Interviewer: Which surface does this minibinder cover on its target, a YCII-related domain-containing protein from Omphalotaceae?

Target: MCTTRKAFGMSPRLLSFPCSLLRPYLNGIIIRTRSGMFSLHQFRVLRCTRFRSYSSAPKLHKFVLFAPDATDSPRFSVMKQHRSEMAPSVTSGIVKVAGMMVKSTPEDPYGSLIIYEAENIDAVRKMVESDIYYTSGVWEKLVLLPFLPATFPSQ

Starting binder: EEEEGESLEIEFDDGTVNNFYITPDTPEDVTNKFFDLLANDPEFQQRFARMLKRGLKDGTSWLVFKGIRIRYLRSEDGLNWLYIEKTDLPDSEQ

Predicted structure:
Amino acid sequence: MCTTRKAFGMSPRLLSFPCSLLRPYLNGIIIRTRSGMFSLHQFRVLRCTRFRSYSSAPKLHKFVLFAPDATDSPRFSVMKQHRSEMAPSVTSGIVKVAGMMVKSTPEDPYGSLIIYEAENIDAVRKMVESDIYYTSGVWEKLVLLPFLPATFPSQ
Amino acid sequence: EEEEGESLEIEFDDGTVNNFYITPDTPEDVTNKFFDLLANDPEFQQRFARMLKRGLKDGTSWLVFKGIRIRYLRSEDGLNWLYIEKTDLPDSEQ
Repeated sequence: MCTTRKAFGMSPRLLSFPCSLLRPYLNGIIIRTRSGMFSLHQFRVLRCTRFRSYSSAPKLHKFVLFAPDATDSPRFSVMKQHRSEMAPSVTSGIVKVAGMMVKSTPEDPYGSLIIYEAENIDAVRKMVESDIYYTSGVWEKLVLLPFLPATFPSQ
Repeated sequence: EEEEGESLEIEFDDGTVNNFYITPDTPEDVTNKFFDLLANDPEFQQRFARMLKRGLKDGTSWLVFKGIRIRYLRSEDGLNWLYIEKTDLPDSEQ
């Protein structure tokens, strides 16, 4: 929904593109600011237009890693590093869920459950095999499978 | 069958012009937030420019700013895609 009436038509600079210019009835009106709009930001938006997609955006798919821990796993000795190294992937959306499965208490881990979002399973496998939990021997085995989340209607 | 989306034609300070395509399945409220920030928030403009330059160089990049996350991906046919979602994550970029 375009809600930016405040920016369109009334902007003294026409810094960019009023939201209404994104509608087909405005036909990709070109709003150009050559000056200061983006000189400090190293770009200028020349035009906003609507397009119809024949070529799809790269499809992103979800994959689940189910990885039980090895006996006497070094999990807790490398956990701080693992969390630190995974944080960018969580922030970027490559990792949707990361967590420790437990047997009964948090002091008694079973393994890891991680859900990735990527173009293909080979990309995920490379990330898994570079994970410090993999290289340090935290996991006994890996089950990596495509994952189709269920969708439920909202009430 | 056909999906509609928004695209941006952007000129960079080295004179190059690139087109960026917002994925058609992006919710309208998210798209509106993105354009509001792009039009009105100078810090977002600066961070977004850096994200785009990194993406053009590396093929992927991302930005989290004020409740949205933007991922850049270049498709194999050379198109520049922006995936925009709501997020509760703190501001950051890479």

Designer: Its first strand pairs with the target's F43–S53 strand, while its sheet covers the target's P58–L60 loop and the region around T91. All structures and outcomes here are computed, with no experiment behind them.

Interviewer: Take E6W, S7W and F35L. The binder's E6 forms a salt bridge with target R50, S7 hydrogen-bonds to target T49, and F35 touches target C48. Does this variant hold on more tightly?

Designer: Seemingly not; its predicted grip loosens. No reliable pose emerges, so crowding by the adjacent tryptophans is only a guess.

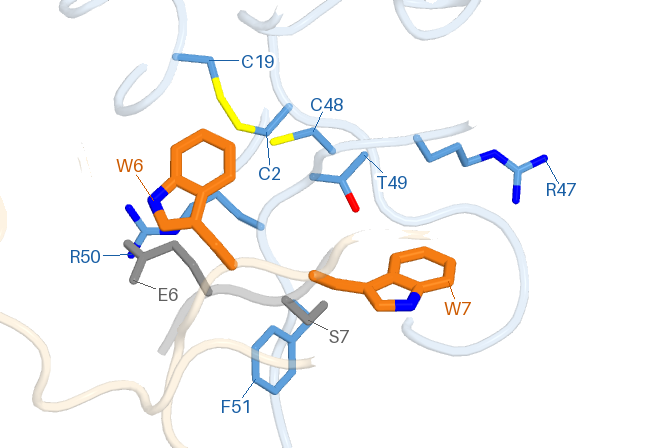
E6W and S7W near target C48, T49 and R50, with old side chains gray, new ones orange and target residues blue. These views use one predicted model apiece and draw its polar contacts as dashes; the text follows the consensus of the predictions, so the two can differ.

Interviewer: In the binder, E9 pairs with target L46 and R47, P42 hydrogen-bonds to target H41, and E85 bridges to target K96. After E9R, P42K and E85D, is binding more or less avid?

Designer: Apparently neither; predicted binding looks unchanged. The pose shifts and both salt bridges, to target R47 and K96, disappear, as does the H41 bond. R9 keeps the backbone pairing, which may matter more than charge.

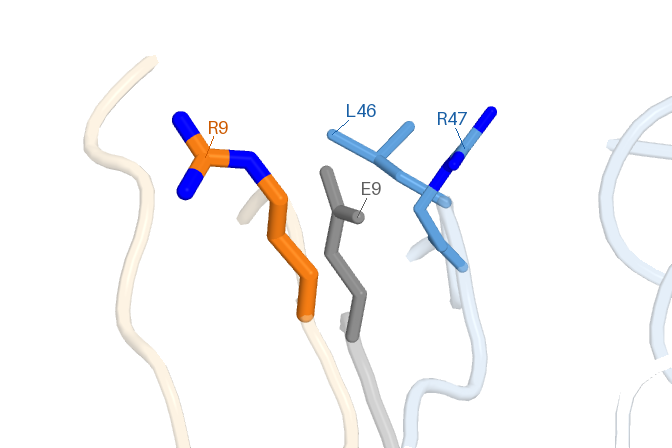
E9R beside target L46 and R47.

Interviewer: How do N32E, A49V and W62T together rank against the reference, our best design so far? N32 has no steady contact, A49 touches target F43, and W62 lies on target T91 and S92.

Designer: Above it in predicted binding, so this becomes the reference. E32 stays free, V49 still meets target F43, and T62 keeps target S92. The pose shifts, and the binder's Q94 reaches target P88 and T91, perhaps using room the tryptophan vacates.

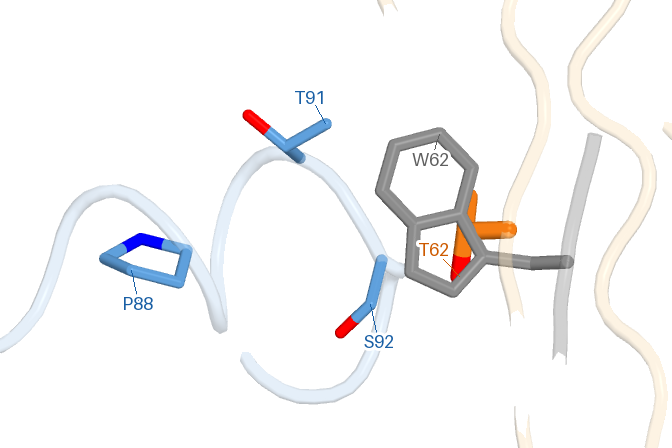
W62T near target P88, T91 and S92.

Interviewer: What is the consequence of E6M, P24L and N40S? E6 bridges to target R50, P24 rests on target F51, and N40 has no steady partner.

Designer: Unaltered binding, as modelled. M6 lies along target C48–R50, L24 meets target M10, and S40 makes only glancing contact. The new packing may just offset losing the salt bridge and a hydrogen bond from the binder's S7.

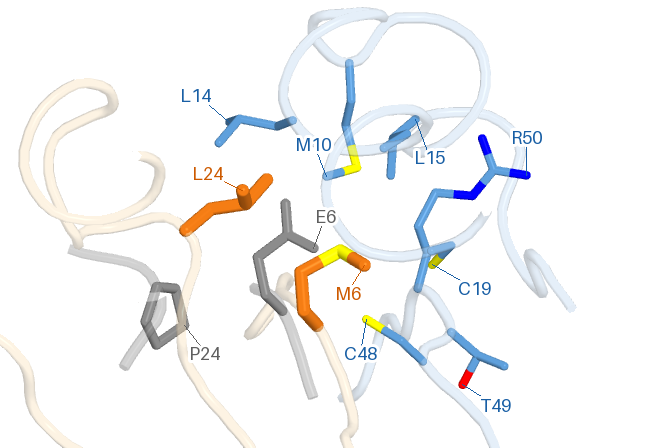
E6M and P24L with target M10, C48, T49 and R50.

Interviewer: Are E6F and S7V beneficial? They replace that bridge to target R50 and a serine hydrogen-bonded to target T49.

Designer: No, they are predicted to be detrimental. In a shifted pose, F6 leans on target R50, while V7 keeps its backbone pairing and touches target T49 and F51. That packing apparently fails to repay the lost polar contacts.

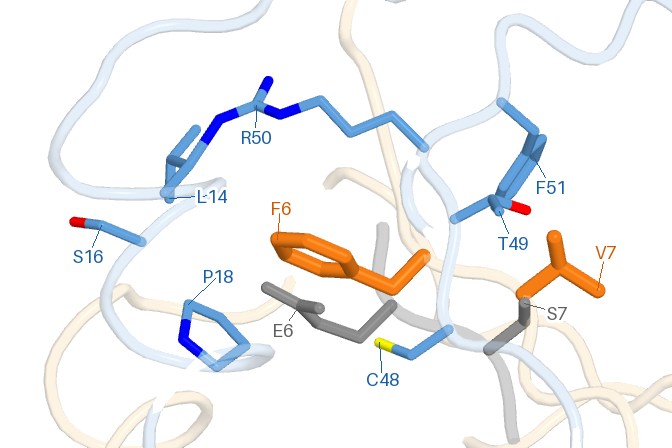
E6F and S7V beside target T49, R50 and F51.

Interviewer: Would binding be better or worse after E6W and T62W? E6 pairs with target R50, and T62 touches target S92.

Designer: Worse, the model suggests. W6 covers target C48–R50 and W62 regains target T91, but the binder's S7 and Q94 each lose a hydrogen bond. That fits tryptophan at 62 obstructing Q94, though W6 could share the blame.

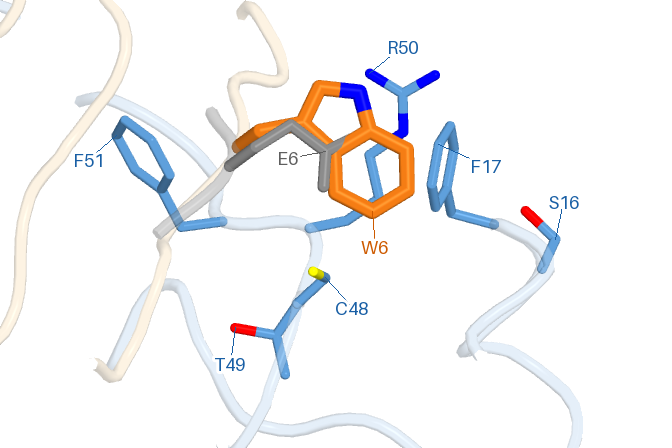
E6W against target C48, T49 and R50.

Interviewer: Do E3N, F12Y and Y83F tighten the hold? E3 grazes target F51–S53, F12 grazes target Q42 and F43, and Y83 touches target L60 and hydrogen-bonds to the P58 backbone.

Designer: Seemingly not; the predicted grip stays similar. N3 loses contact, Y12 remains peripheral, and F83 sits against target P58 and L60. The tyrosine hydroxyl at 83 looks dispensable.

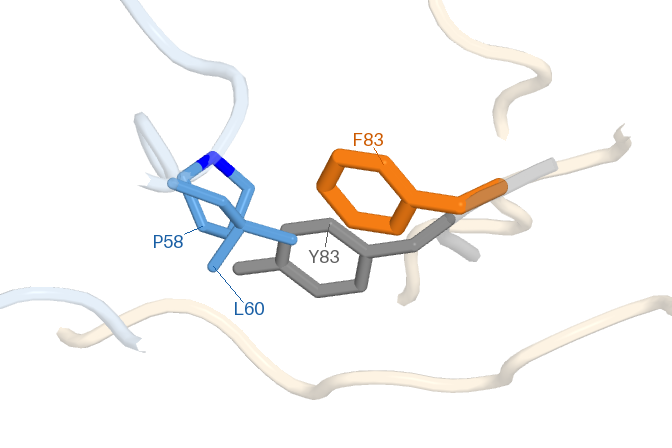
Y83F beside target P58 and L60.

Interviewer: With E6Y, S7V and N40S, is binding more or less avid? E6 and S7 engage target R50 and T49, while N40 is free.

Designer: Less avid, by prediction. Y6 meets target C48 and R50, V7 keeps the backbone pairing without serine's hydroxyl bonds, and S40 brushes target I29. Again an aromatic at 6 accompanies a decline, but never as a lone mutation.

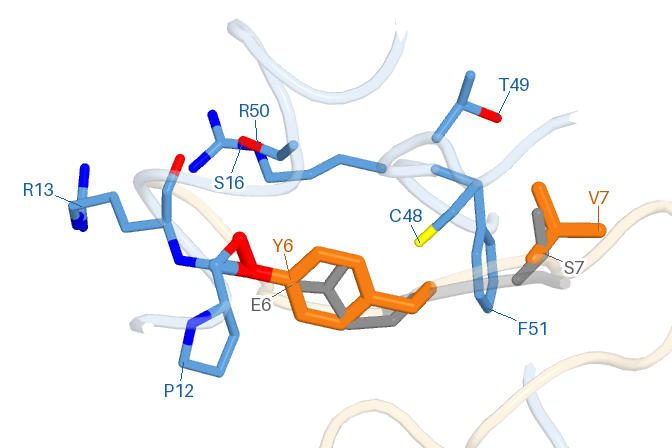
E6Y and S7V near target C48, T49 and R50.

Interviewer: Where do G5L, P24L and L89V place the design? G5 pairs with the backbone of target F51, P24 touches that residue, and L89 contacts target V90 and T91.

Designer: Above the reference in the predictions, so all three carry forward. L5 keeps the pairing and adds side-chain packing on target F51, plausibly the gain, since glycine offers none. L24 skims target R50 and V89 keeps target T91. The binder's R69 and R71 also gain hydrogen bonds to the target's V90 and S92 backbone.

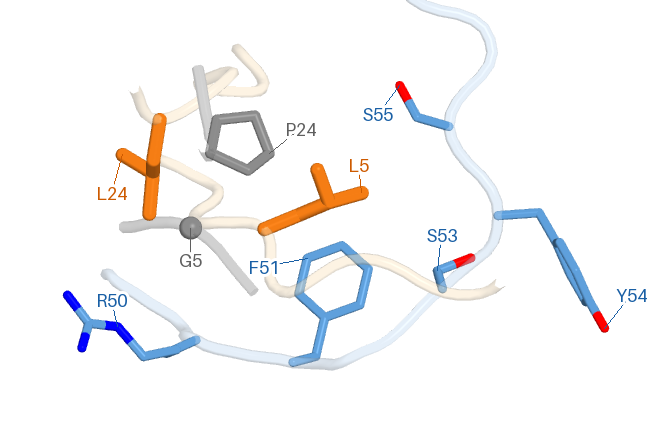
G5L and P24L around target R50 and F51.

Interviewer: What follows from P42R and R74Y? P42 now has no steady contact, and R74 only brushes target P58.

Designer: Reduced predicted binding. R42 grazes target L40 and Y74 finds no partner. The pose shifts, parting the binder's L38 and L73 from target F43 and L60. That lost hydrophobic packing may outweigh new polar contacts from the binder's E2.

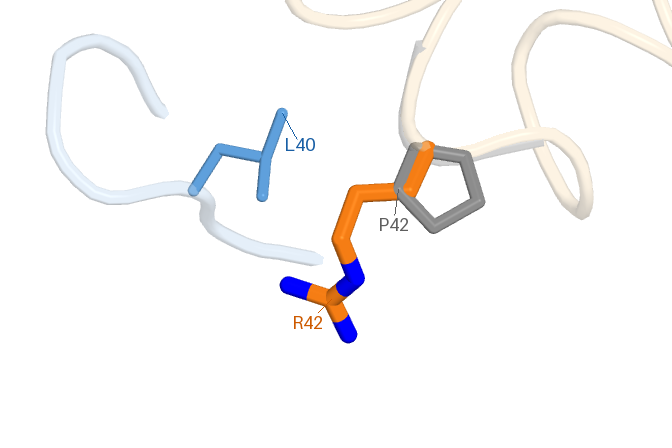
P42R near target L40, with the old binder laid onto the new pose.

Interviewer: Can E6M with T23V be regarded as beneficial? E6 still bridges to target R50, and T23 skims target A57.

Designer: Yes, the prediction is favorable, making this the reference. V23 still only skims, while M6 spreads over target P18 and C48–R50. Flexible methionine may fit where rigid rings struggle, but its earlier variant came out level, so context or V23 may matter.

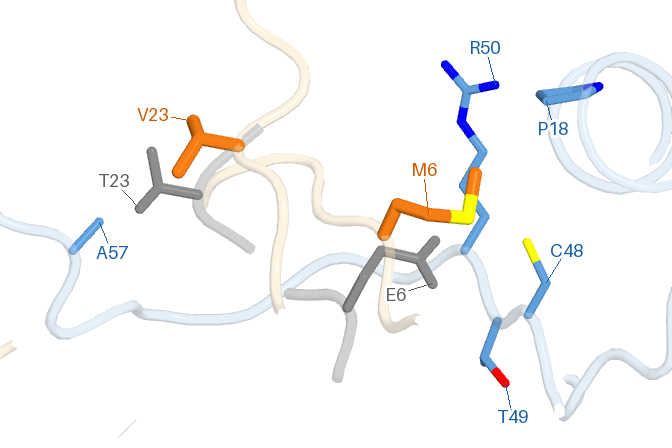
E6M and T23V with target P18, C48, R50 and A57.

Interviewer: Would binding be better or worse after E1K, E28L and Y83R? E1 grazes target S53 and Y54, E28 is free, and Y83 hydrogen-bonds to target P58.

Designer: Better, as computed, and all three are kept. K1 and L28 add little contact. R83 touches target L60 and forms a salt bridge with target E117, while the binder's E4 regains one with target R52. Either could contribute, as could shedding negative charge.

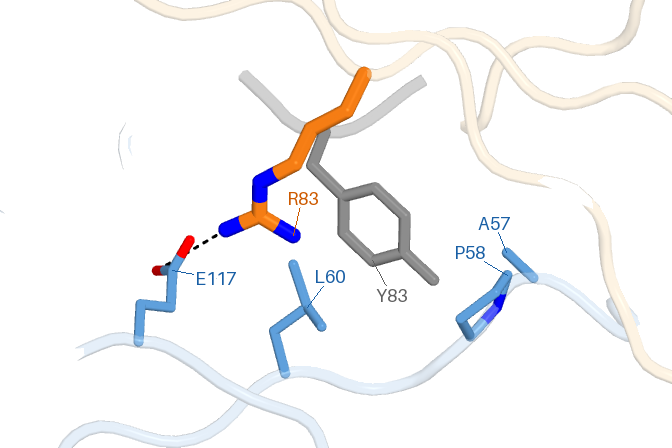
Y83R with target P58, L60 and E117.

Interviewer: Do L24A, R69E and R71L strengthen the grip? L24 rests on target R50, R69 hydrogen-bonds to the target's V90 and T91 backbone, and R71 bridges to target E117.

Designer: Seemingly not; the predicted grip loosens drastically, leaving no trustworthy pose. Glutamate cannot donate those hydrogen bonds and leucine cannot form the bridge, so losing the arginines is the likely cause, though L24A is not excluded.

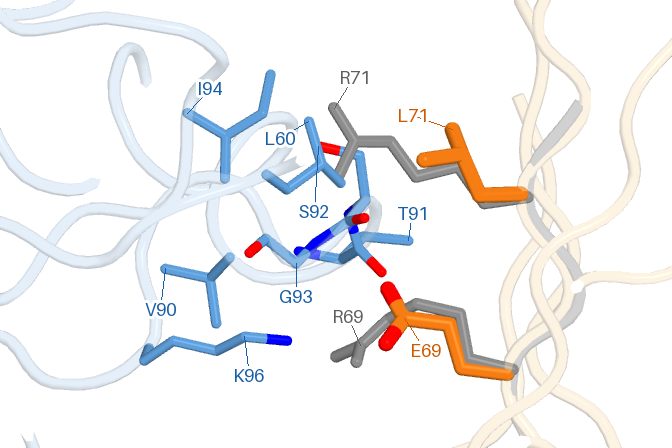
R69E and R71L near target V90, T91, S92 and K96, with the variant laid onto the earlier design's pose.

Interviewer: After N40S and R83Y, is binding more or less avid? N40 is free, and R83 contacts target L60 and E117.

Designer: Apparently neither; it is modelled as unchanged. S40 stays free, and Y83 trades the salt bridge for packing and hydrogen bonding at target P58. So arginine at 83 probably does not explain the earlier gain alone.

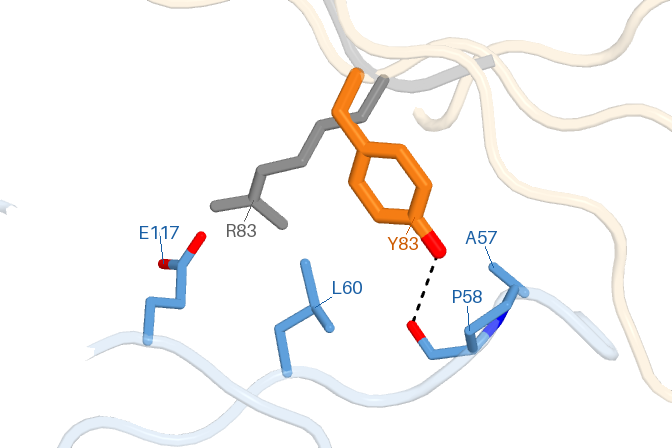
R83Y with target P58, L60 and E117.

Interviewer: How does a variant with V64A and S92R rank? The binder's V64 and S92 both just brush target T91.

Designer: Below the reference in predicted binding. A64 loses contact and R92 packs against target T91. These small changes do not explain the decline.

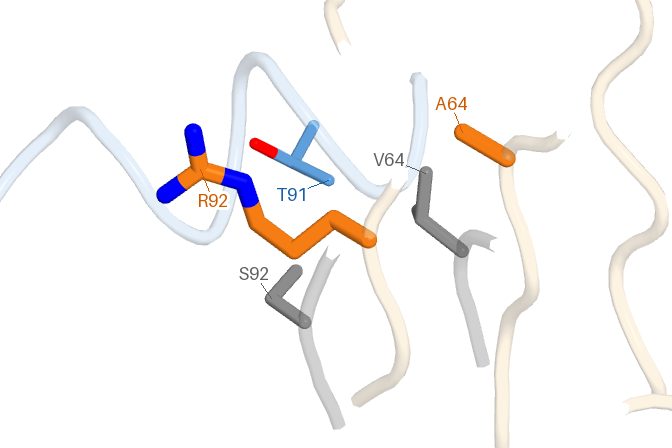
V64A and S92R near target T91.

Interviewer: Which design comes out best overall?

Designer: The one completed by E1K, E28L and Y83R, predicted to bind far better than the start, with a confident interface. It also carries G5L, E6M, T23V, P24L, N32E, A49V, W62T and L89V.

Final binder: KEEELMSLEIEFDDGTVNNFYIVLDTPLDVTEKFFDLLANDPEFQQRFVRMLKRGLKDGTSTLVFKGIRIRYLRSEDGLNWLRIEKTDVPDSEQ

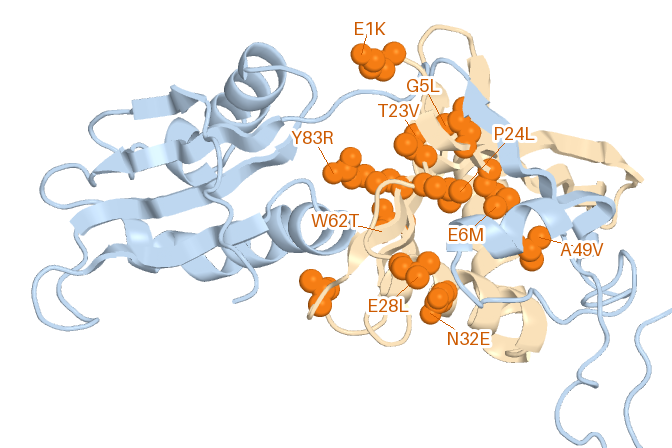
The final complex, with the target pale blue, the binder pale orange and side chains differing from the start as orange spheres.

Interviewer: What does this target want from a binder?

Designer: The predictions favor backbone pairing along the target's Q42–S53 stretch, with binder L5 on target F51, M6 across target C48 and R50, and hydrophobic I10, L38 and V49 around target F43. On the binder's sheet, they favor R69 for the target's V90–T91 backbone, R71 for target E117, and a small residue at 62, with Q94 reaching target P88. Binder position 83 accepts arginine, tyrosine or phenylalanine.

Since the mutations come in groups, the cautions are tentative: avoid aromatics at binder position 6, especially while replacing S7, tryptophan at 62, and above all removing R69 and R71 together.